# Minibinder design against a bacterial acyl-CoA thioester hydrolase

A loop phenylalanine marked one end of the binding site on this bacterial acyl-CoA thioester hydrolase. The site continued along a beta strand and across a neighboring loop and helix. Both the structures and the rankings here came from computation, and no affinity was measured.

Target sequence: MDNLKYRTAQIRVRYSETDQMGVVYHANYLSWFEVGRTDFLRASGLSYFELEQKGVLLPVIDAELSFKKPAKYDDVVEIRTSIAELTPVRLQFRYEIYRAADETLLVTGITKHVFANREFKPLRLPKLLPEVYQWLEEQLSI

Starting binder, 81 residues: EYTVRLRFEYYKSPDGEKMAELTVEVRDENGKVLDSARIVVSIDGKDYSVFFFEIDGKVIVIIFDKDGNEVEKVVLPFKKR

The two are predicted to dock like this:
Amino acid sequence: MDNLKYRTAQIRVRYSETDQMGVVYHANYLSWFEVGRTDFLRASGLSYFELEQKGVLLPVIDAELSFKKPAKYDDVVEIRTSIAELTPVRLQFRYEIYRAADETLLVTGITKHVFANREFKPLRLPKLLPEVYQWLEEQLSI
Amino acid sequence: EYTVRLRFEYYKSPDGEKMAELTVEVRDENGKVLDSARIVVSIDGKDYSVFFFEIDGKVIVIIFDKDGNEVEKVVLPFKKR
């Protein structure tokens, strides 16, 4: 595990993800963030689907994307996902997307989530799933 | 360089339907809002995907349902520096 406590995923940019000039549509970066955080959570042994089966939803309450340089068709991009903040009721992910070939930073972002029940009321994760919460604490960026 | 921020507020309508209000902001590198829009959708029993595109200084936000159907579309014309 890297000292920065992040996990990586790689995606090759597909033609369908780009405009007529081969530049990636910006909305695809949100989907790539989702790949990153989904992969991050699977390392704890739980997917978003499994969390929902256990009564925990993770609705997004805030997202931010900062565009530095475009990704282009046939680039391989590296998605680095880390936890920036964790409380019993909130979780924030940080994302950095690099072009793998030259390690150019393309996009940064954050997503902020609340742990919620099916009525979209906040819940306290350590009460419901203490082992998952402990795992998330151990992944915090230091 | 610019930032796109999406903020989600979840609430129930007077009829008890689960709703989400999405605020989309385009900001410059100093955090100043250049343009914004609000989109309200029903999420009662439904999953949605939010997509946005930047083309020629416009941010286009599209909401899709779980089957890939477009539910809502908003254009944010902003001026790059």

The binder's first strand paired with target residues Ile61 to Phe67 through backbone hydrogen bonds, and its fourth strand lay against the target segment from Tyr25 to Leu30. All swaps were in the binder, and each variant was made from, and compared with, the best design so far.

Variant 1. Phe52Tyr with Glu54Asp left the ranking essentially unchanged, and neither was kept. Tyr52 retained the backbone hydrogen bond to target Ala27 and contact with His26 and Phe67, but left the target's Leu30 and Leu65, perhaps because its hydroxyl suited those greasy side chains poorly. Asp54 sat more firmly against target His26.

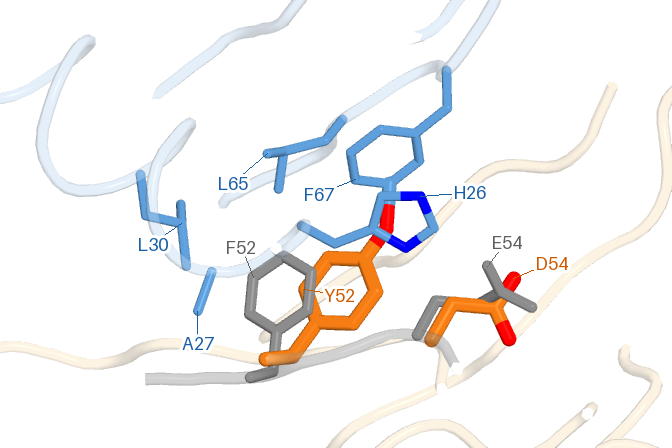
Phe52Tyr and Glu54Asp near target His26, Ala27, Leu30, Leu65 and Phe67, with old side chains gray, new ones orange and target residues blue. The close-ups each come from a single predicted structure, whose polar contacts are dashed; the text goes by what most predictions agree on, which may be fewer bonds.

Variant 2. Val4Ile with Phe52Leu made predicted binding stronger, and both were carried forward. In the first strand, Ile4 made the same contacts as valine. Leu52 still reached target Leu30, Leu65 and Phe67, but its backbone bonded to Asn28 instead of Ala27. The smaller side chain may have let the fourth strand settle differently.

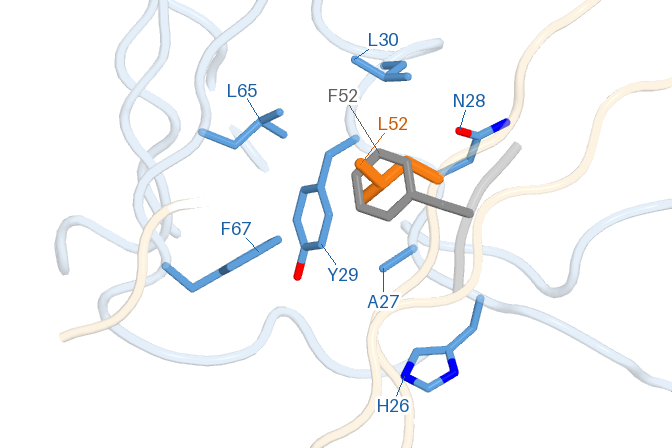
Phe52Leu beside target residues His26 to Leu30, Leu65 and Phe67.

Variant 3. Leu52Tyr with Glu70Arg ranked far lower. No reliable binding geometry emerged. Glu70, in a loop, had made no consistent target contact, so suspicion fell on the bulky, polar-tipped ring replacing leucine amid hydrophobic target residues. Tyrosine had been tolerated in variant 1, but there it was compared with phenylalanine.

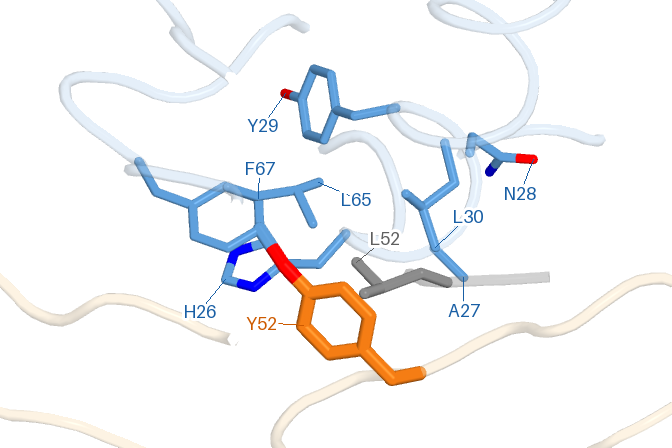
Leu52Tyr with target residues His26 to Leu30, Leu65 and Phe67.

Variant 4. Tyr10Lys with Arg27Ser was expected to reduce affinity. Tyr10 had covered target Pro59, Val60 and Phe120 and hydrogen-bonded to the Val60 backbone, whereas lysine only grazed Phe120. Ser27 gave up a marginal contact with target Glu64. Losing the ring from a nonpolar surface seemed the likelier cause.

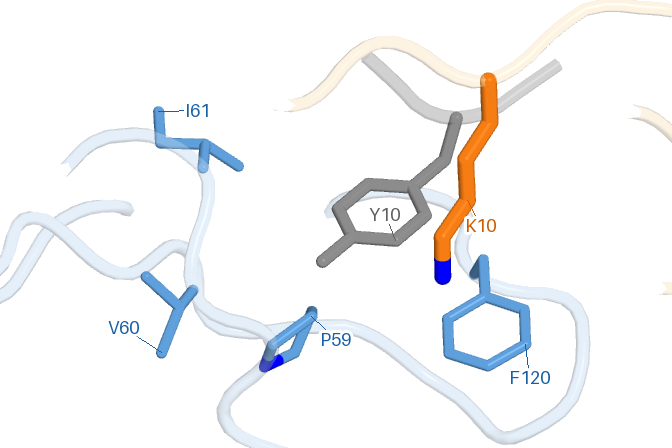
Tyr10Lys near target Pro59, Val60, Ile61 and Phe120.

Variant 5. Phe8Tyr with Lys46Phe ranked higher and became the best design so far. Tyr8 preserved the contacts with target Val60 and Ile61. In a binder loop, Lys46 had made no lasting contact, but Phe46 lay against target Leu57, Pro59 and Phe120. Covering this hydrophobic patch probably supplied the gain, although the swaps were not tested separately.

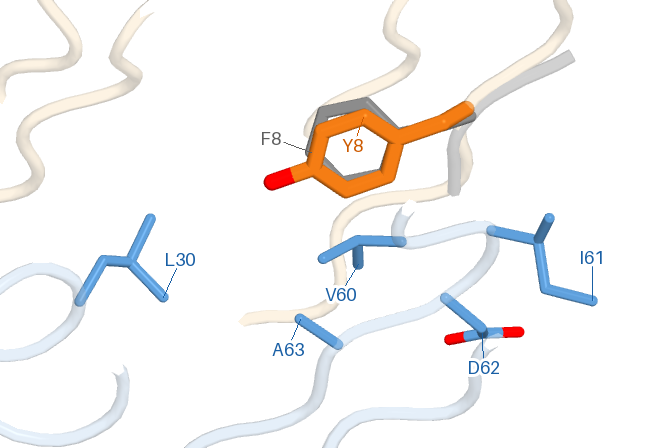
Phe8Tyr with target Leu30 and Val60 to Ala63.

Variant 6. Tyr11Ala with Val50Ile was greatly inferior by the score. Ile50 touched target Leu30 as valine had, and Ala11 lost only a faint contact with target Phe120. The contacts did not explain so large a drop.

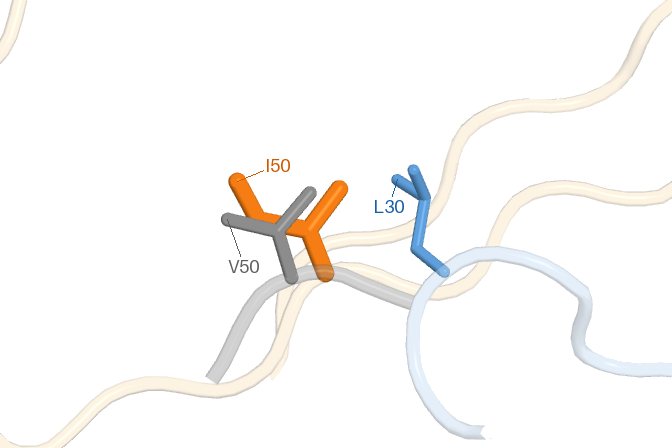
Val50Ile beside target Leu30.

Variant 7. Leu52Lys with Ile55Glu made predicted binding much weaker. The complex could not be modelled with confidence. Leu52 had rested on target Leu30 and Leu65, and Ile55 on target Tyr25. Both swaps put charges into nonpolar contacts, where shedding water would probably be costly.

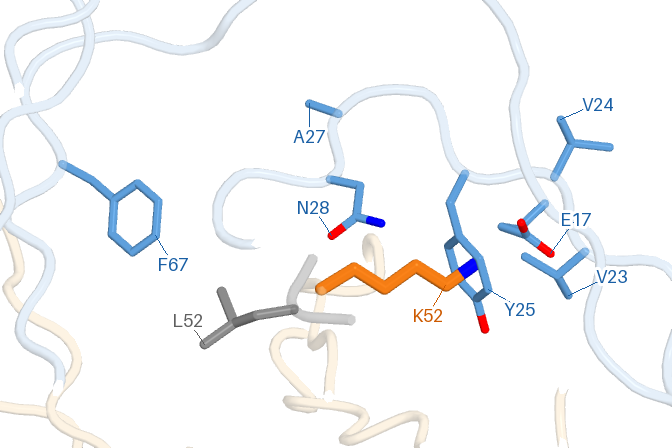
Leu52Lys laid onto the earlier design's pose, with target Glu17, Val23, Val24, Tyr25, Ala27, Asn28 and Phe67.

Variant 8. Leu6Pro with Phe46Trp ranked far lower, and the binder's placement became uncertain. Leu6 had touched target Leu30 and paired with the Ala63 backbone. Proline lacks an amide hydrogen and distorts strands, so it probably broke that pairing. Tryptophan may also have been too large for the patch Phe46 had covered.

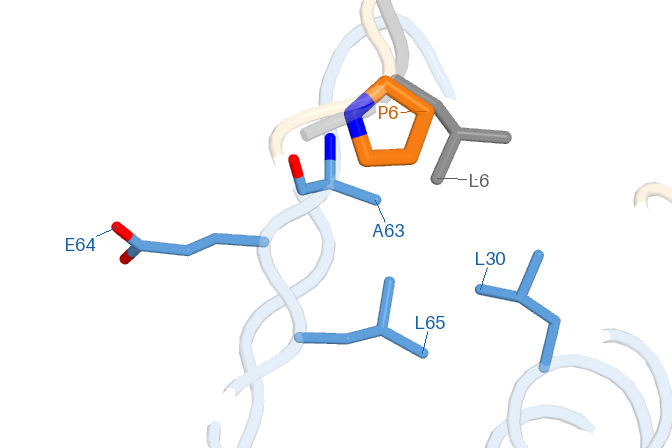
Leu6Pro near target Leu30, Ala63, Glu64 and Leu65.

Variant 9. With Phe51Arg and Phe53Tyr, predicted binding was weaker. Arg51 still lay against target Asn28, and Tyr53 against target Tyr25, Ala27 and Asn28. Both swaps added polarity to the fourth strand without forming new hydrogen bonds, but the unchanged partners left the cause unclear.

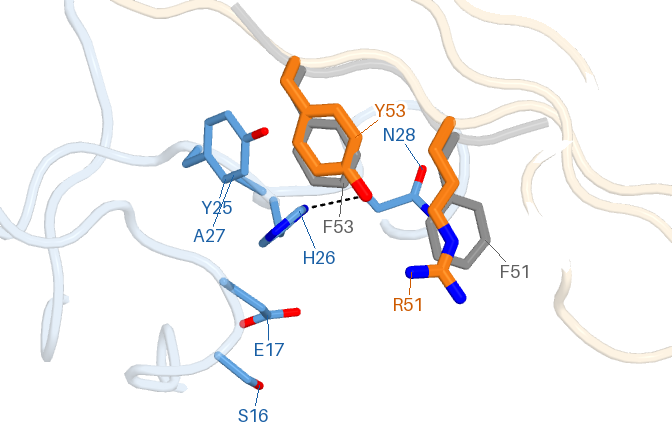
Phe53Tyr and Phe51Arg with target Ser16, Glu17 and Tyr25 to Asn28.

Variant 10. Tyr2Phe with Phe51His was expected to enhance affinity, and both swaps were retained. Phe2 kept the backbone pairing and side-chain contact with target Phe67. His51 stayed against target Asn28 and added a hydrogen bond to it, a plausible benefit beside a polar amide. Binder Leu52 lost its own bond to Asn28 but regained contact with Phe67.

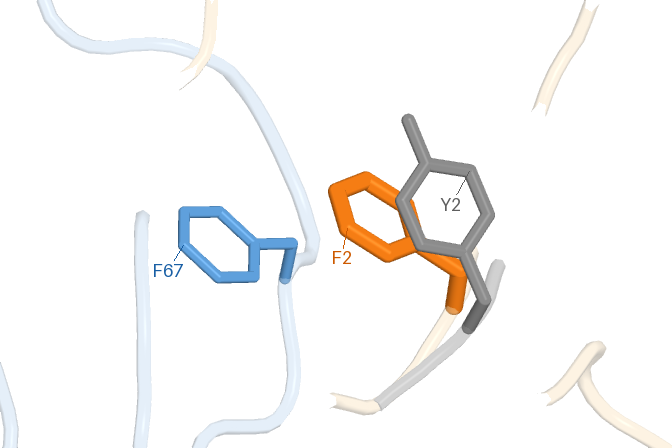
Tyr2Phe beside target Phe67.

Variant 11. Tyr11Leu with Leu52His was far inferior by the score and yielded no dependable complex. Leu52 had paired with the backbone of target Tyr29 and nestled among Leu30, Leu65 and Phe67, a setting that probably disfavored a polar imidazole. Tyr11 had only brushed target Phe120, but its replacement could also have contributed.

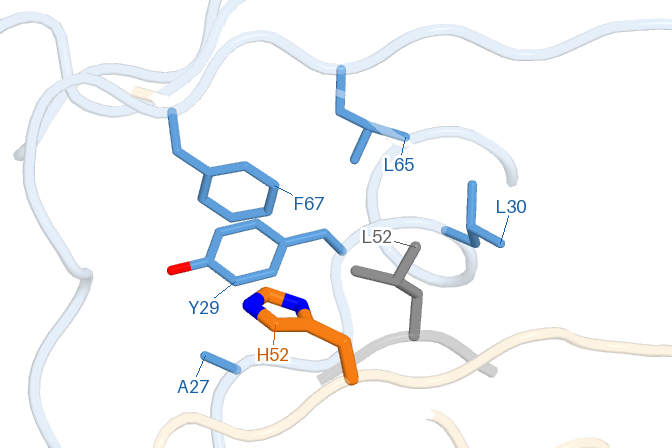
Leu52His laid onto the earlier design's pose, with target Ala27, Tyr29, Leu30, Leu65 and Phe67.

Variant 12. Lys18Met with Phe53Gln was expected to reduce affinity sharply. In the second strand, Met18 still touched target Phe120 but could not make lysine's salt bridge to Glu119 or its hydrogen bond to the Arg118 backbone. Gln53 left target Tyr25 and Asn28 for Val23 and Ala27. Either the lost charge or the lost ring could have mattered.

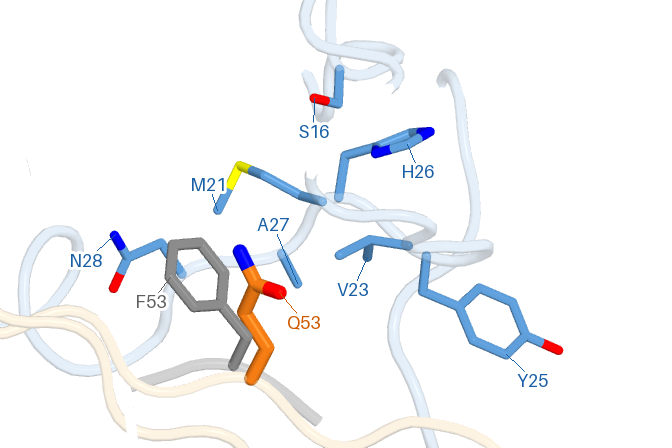
Phe53Gln with target Ser16, Met21, Val23 and Tyr25 to Asn28.

Variant 13. Leu6Arg, Lys18Arg and Gly45Ile together ranked far lower, with no trustworthy bound arrangement. Arg6 brought a charge to a position that had faced target Ala63, a likely mismatch. Arg18 kept lysine's charge but changed its shape, and Ile45 added bulk to a binder loop skirting target Phe120. Their effects could not be separated.

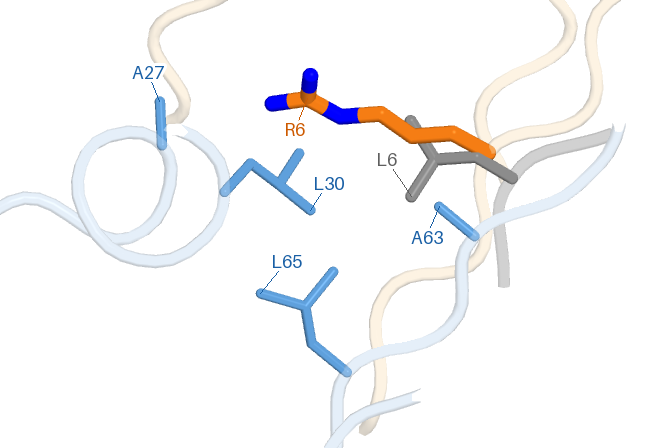
Leu6Arg near target Ala27, Leu30, Ala63 and Leu65.

Variant 14. For Ile4Glu with Glu54Met, predicted binding was much weaker. Glu4 kept the backbone bond to target Leu65 but lost isoleucine's side-chain contacts with Leu65 and Phe67, and binder Phe2 also came away from Phe67. Met54 touched target Phe67 as glutamate had. A carboxylate at position 4 probably disrupted this hydrophobic cluster.

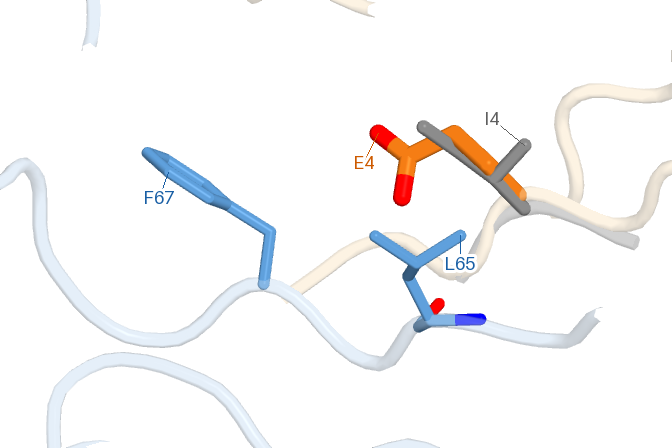
Ile4Glu beside target Leu65 and Phe67.

Variant 15. Tyr10Trp, Tyr11Trp and Leu52Met together proved much inferior by the score. Trp10 still reached target Pro59 and Phe120 but lost Val60, including the hydrogen bond. Trp11 made no consistent contact, and binder Lys18 lost its salt bridge. Met52 kept all of leucine's partners, which pointed tentatively to the tryptophans.

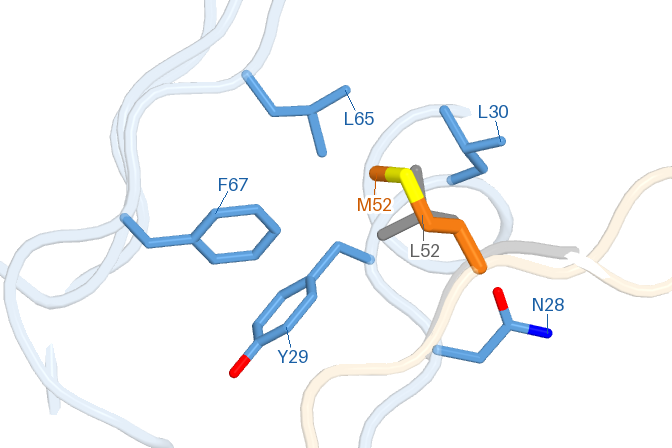
Leu52Met among target Asn28, Tyr29, Leu30, Leu65 and Phe67.

Variant 16. Leu52Phe with Phe53Tyr ranked far lower. Phe52 again bonded to the backbone of target Ala27, as at the start, giving up Tyr29, Leu65 and Phe67. Tyr53 kept target Tyr25 but lost Asn28, and binder Val50 left target Leu30. The larger ring at position 52 seemed to shift the strand, though Phe53Tyr had also accompanied the decline in variant 9.

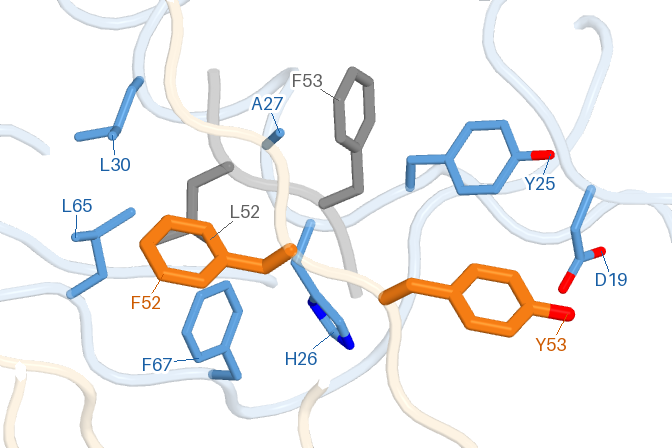
Leu52Phe and Phe53Tyr with target Asp19, Tyr25, His26, Ala27, Leu30, Leu65 and Phe67.

Variant 17. Ile4Val, His51Tyr and Lys73Arg together made predicted binding stronger, and all were kept. Val4 retained its backbone bond to target Leu65 and contact with Phe67. Tyr51 lay against target Asn28 without histidine's hydrogen bond, and Arg73, in the sixth strand, lost lysine's bonds to target Asp19 and Tyr25. Meanwhile binder Leu52 recovered its backbone bond to Asn28, and binder Lys12 gained contact with Phe120. This mix of gains and losses gave no clear explanation.

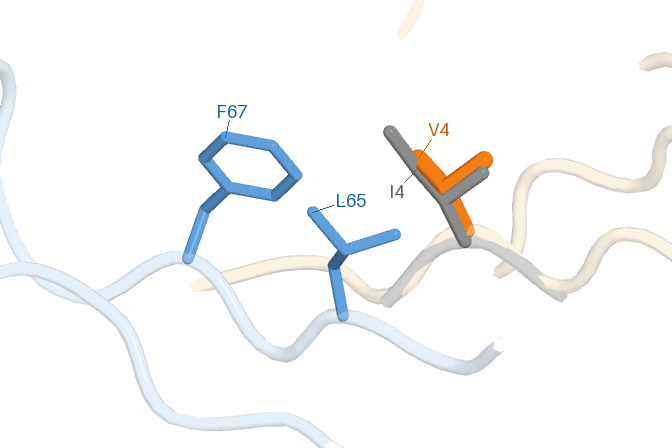
Ile4Val beside target Leu65 and Phe67.

Variant 17 was the best design overall, ranking far above the start with a confidently predicted interface. Its net swaps were Tyr2Phe, Phe8Tyr, Lys46Phe, Phe51Tyr, Phe52Leu and Lys73Arg.

Final binder: EFTVRLRYEYYKSPDGEKMAELTVEVRDENGKVLDSARIVVSIDGFDYSVYLFEIDGKVIVIIFDKDGNEVERVVLPFKKR

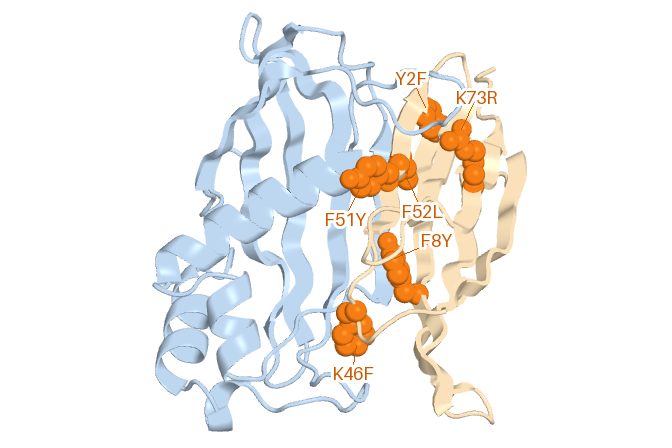
The final complex, with the target pale blue, the binder pale orange and side chains that differ from the start as orange spheres.

The predictions favored a first strand paired with target Ile61 to Phe67, carrying aromatic rings at binder positions 2 and 8, valine or isoleucine at 4, and leucine at 6. Around target Pro59 and Phe120, they favored binder Tyr10 and Phe46, with Lys18 reaching target Glu119. In the fourth strand, they favored leucine at 52 against target Leu30 and Leu65, Phe53 and Ile55 against target Tyr25, and tyrosine or histidine at 51 beside target Asn28.

The predictions argued against charges at binder positions 4, 6, 10, 51, 52 and 55, proline in the pairing strand, rings in place of Leu52, and tryptophan near target Phe120. Every variant that replaced binder Tyr11 also ranked far lower, despite its scant contact. Because swaps always came in combination, each of these preferences remained an inference.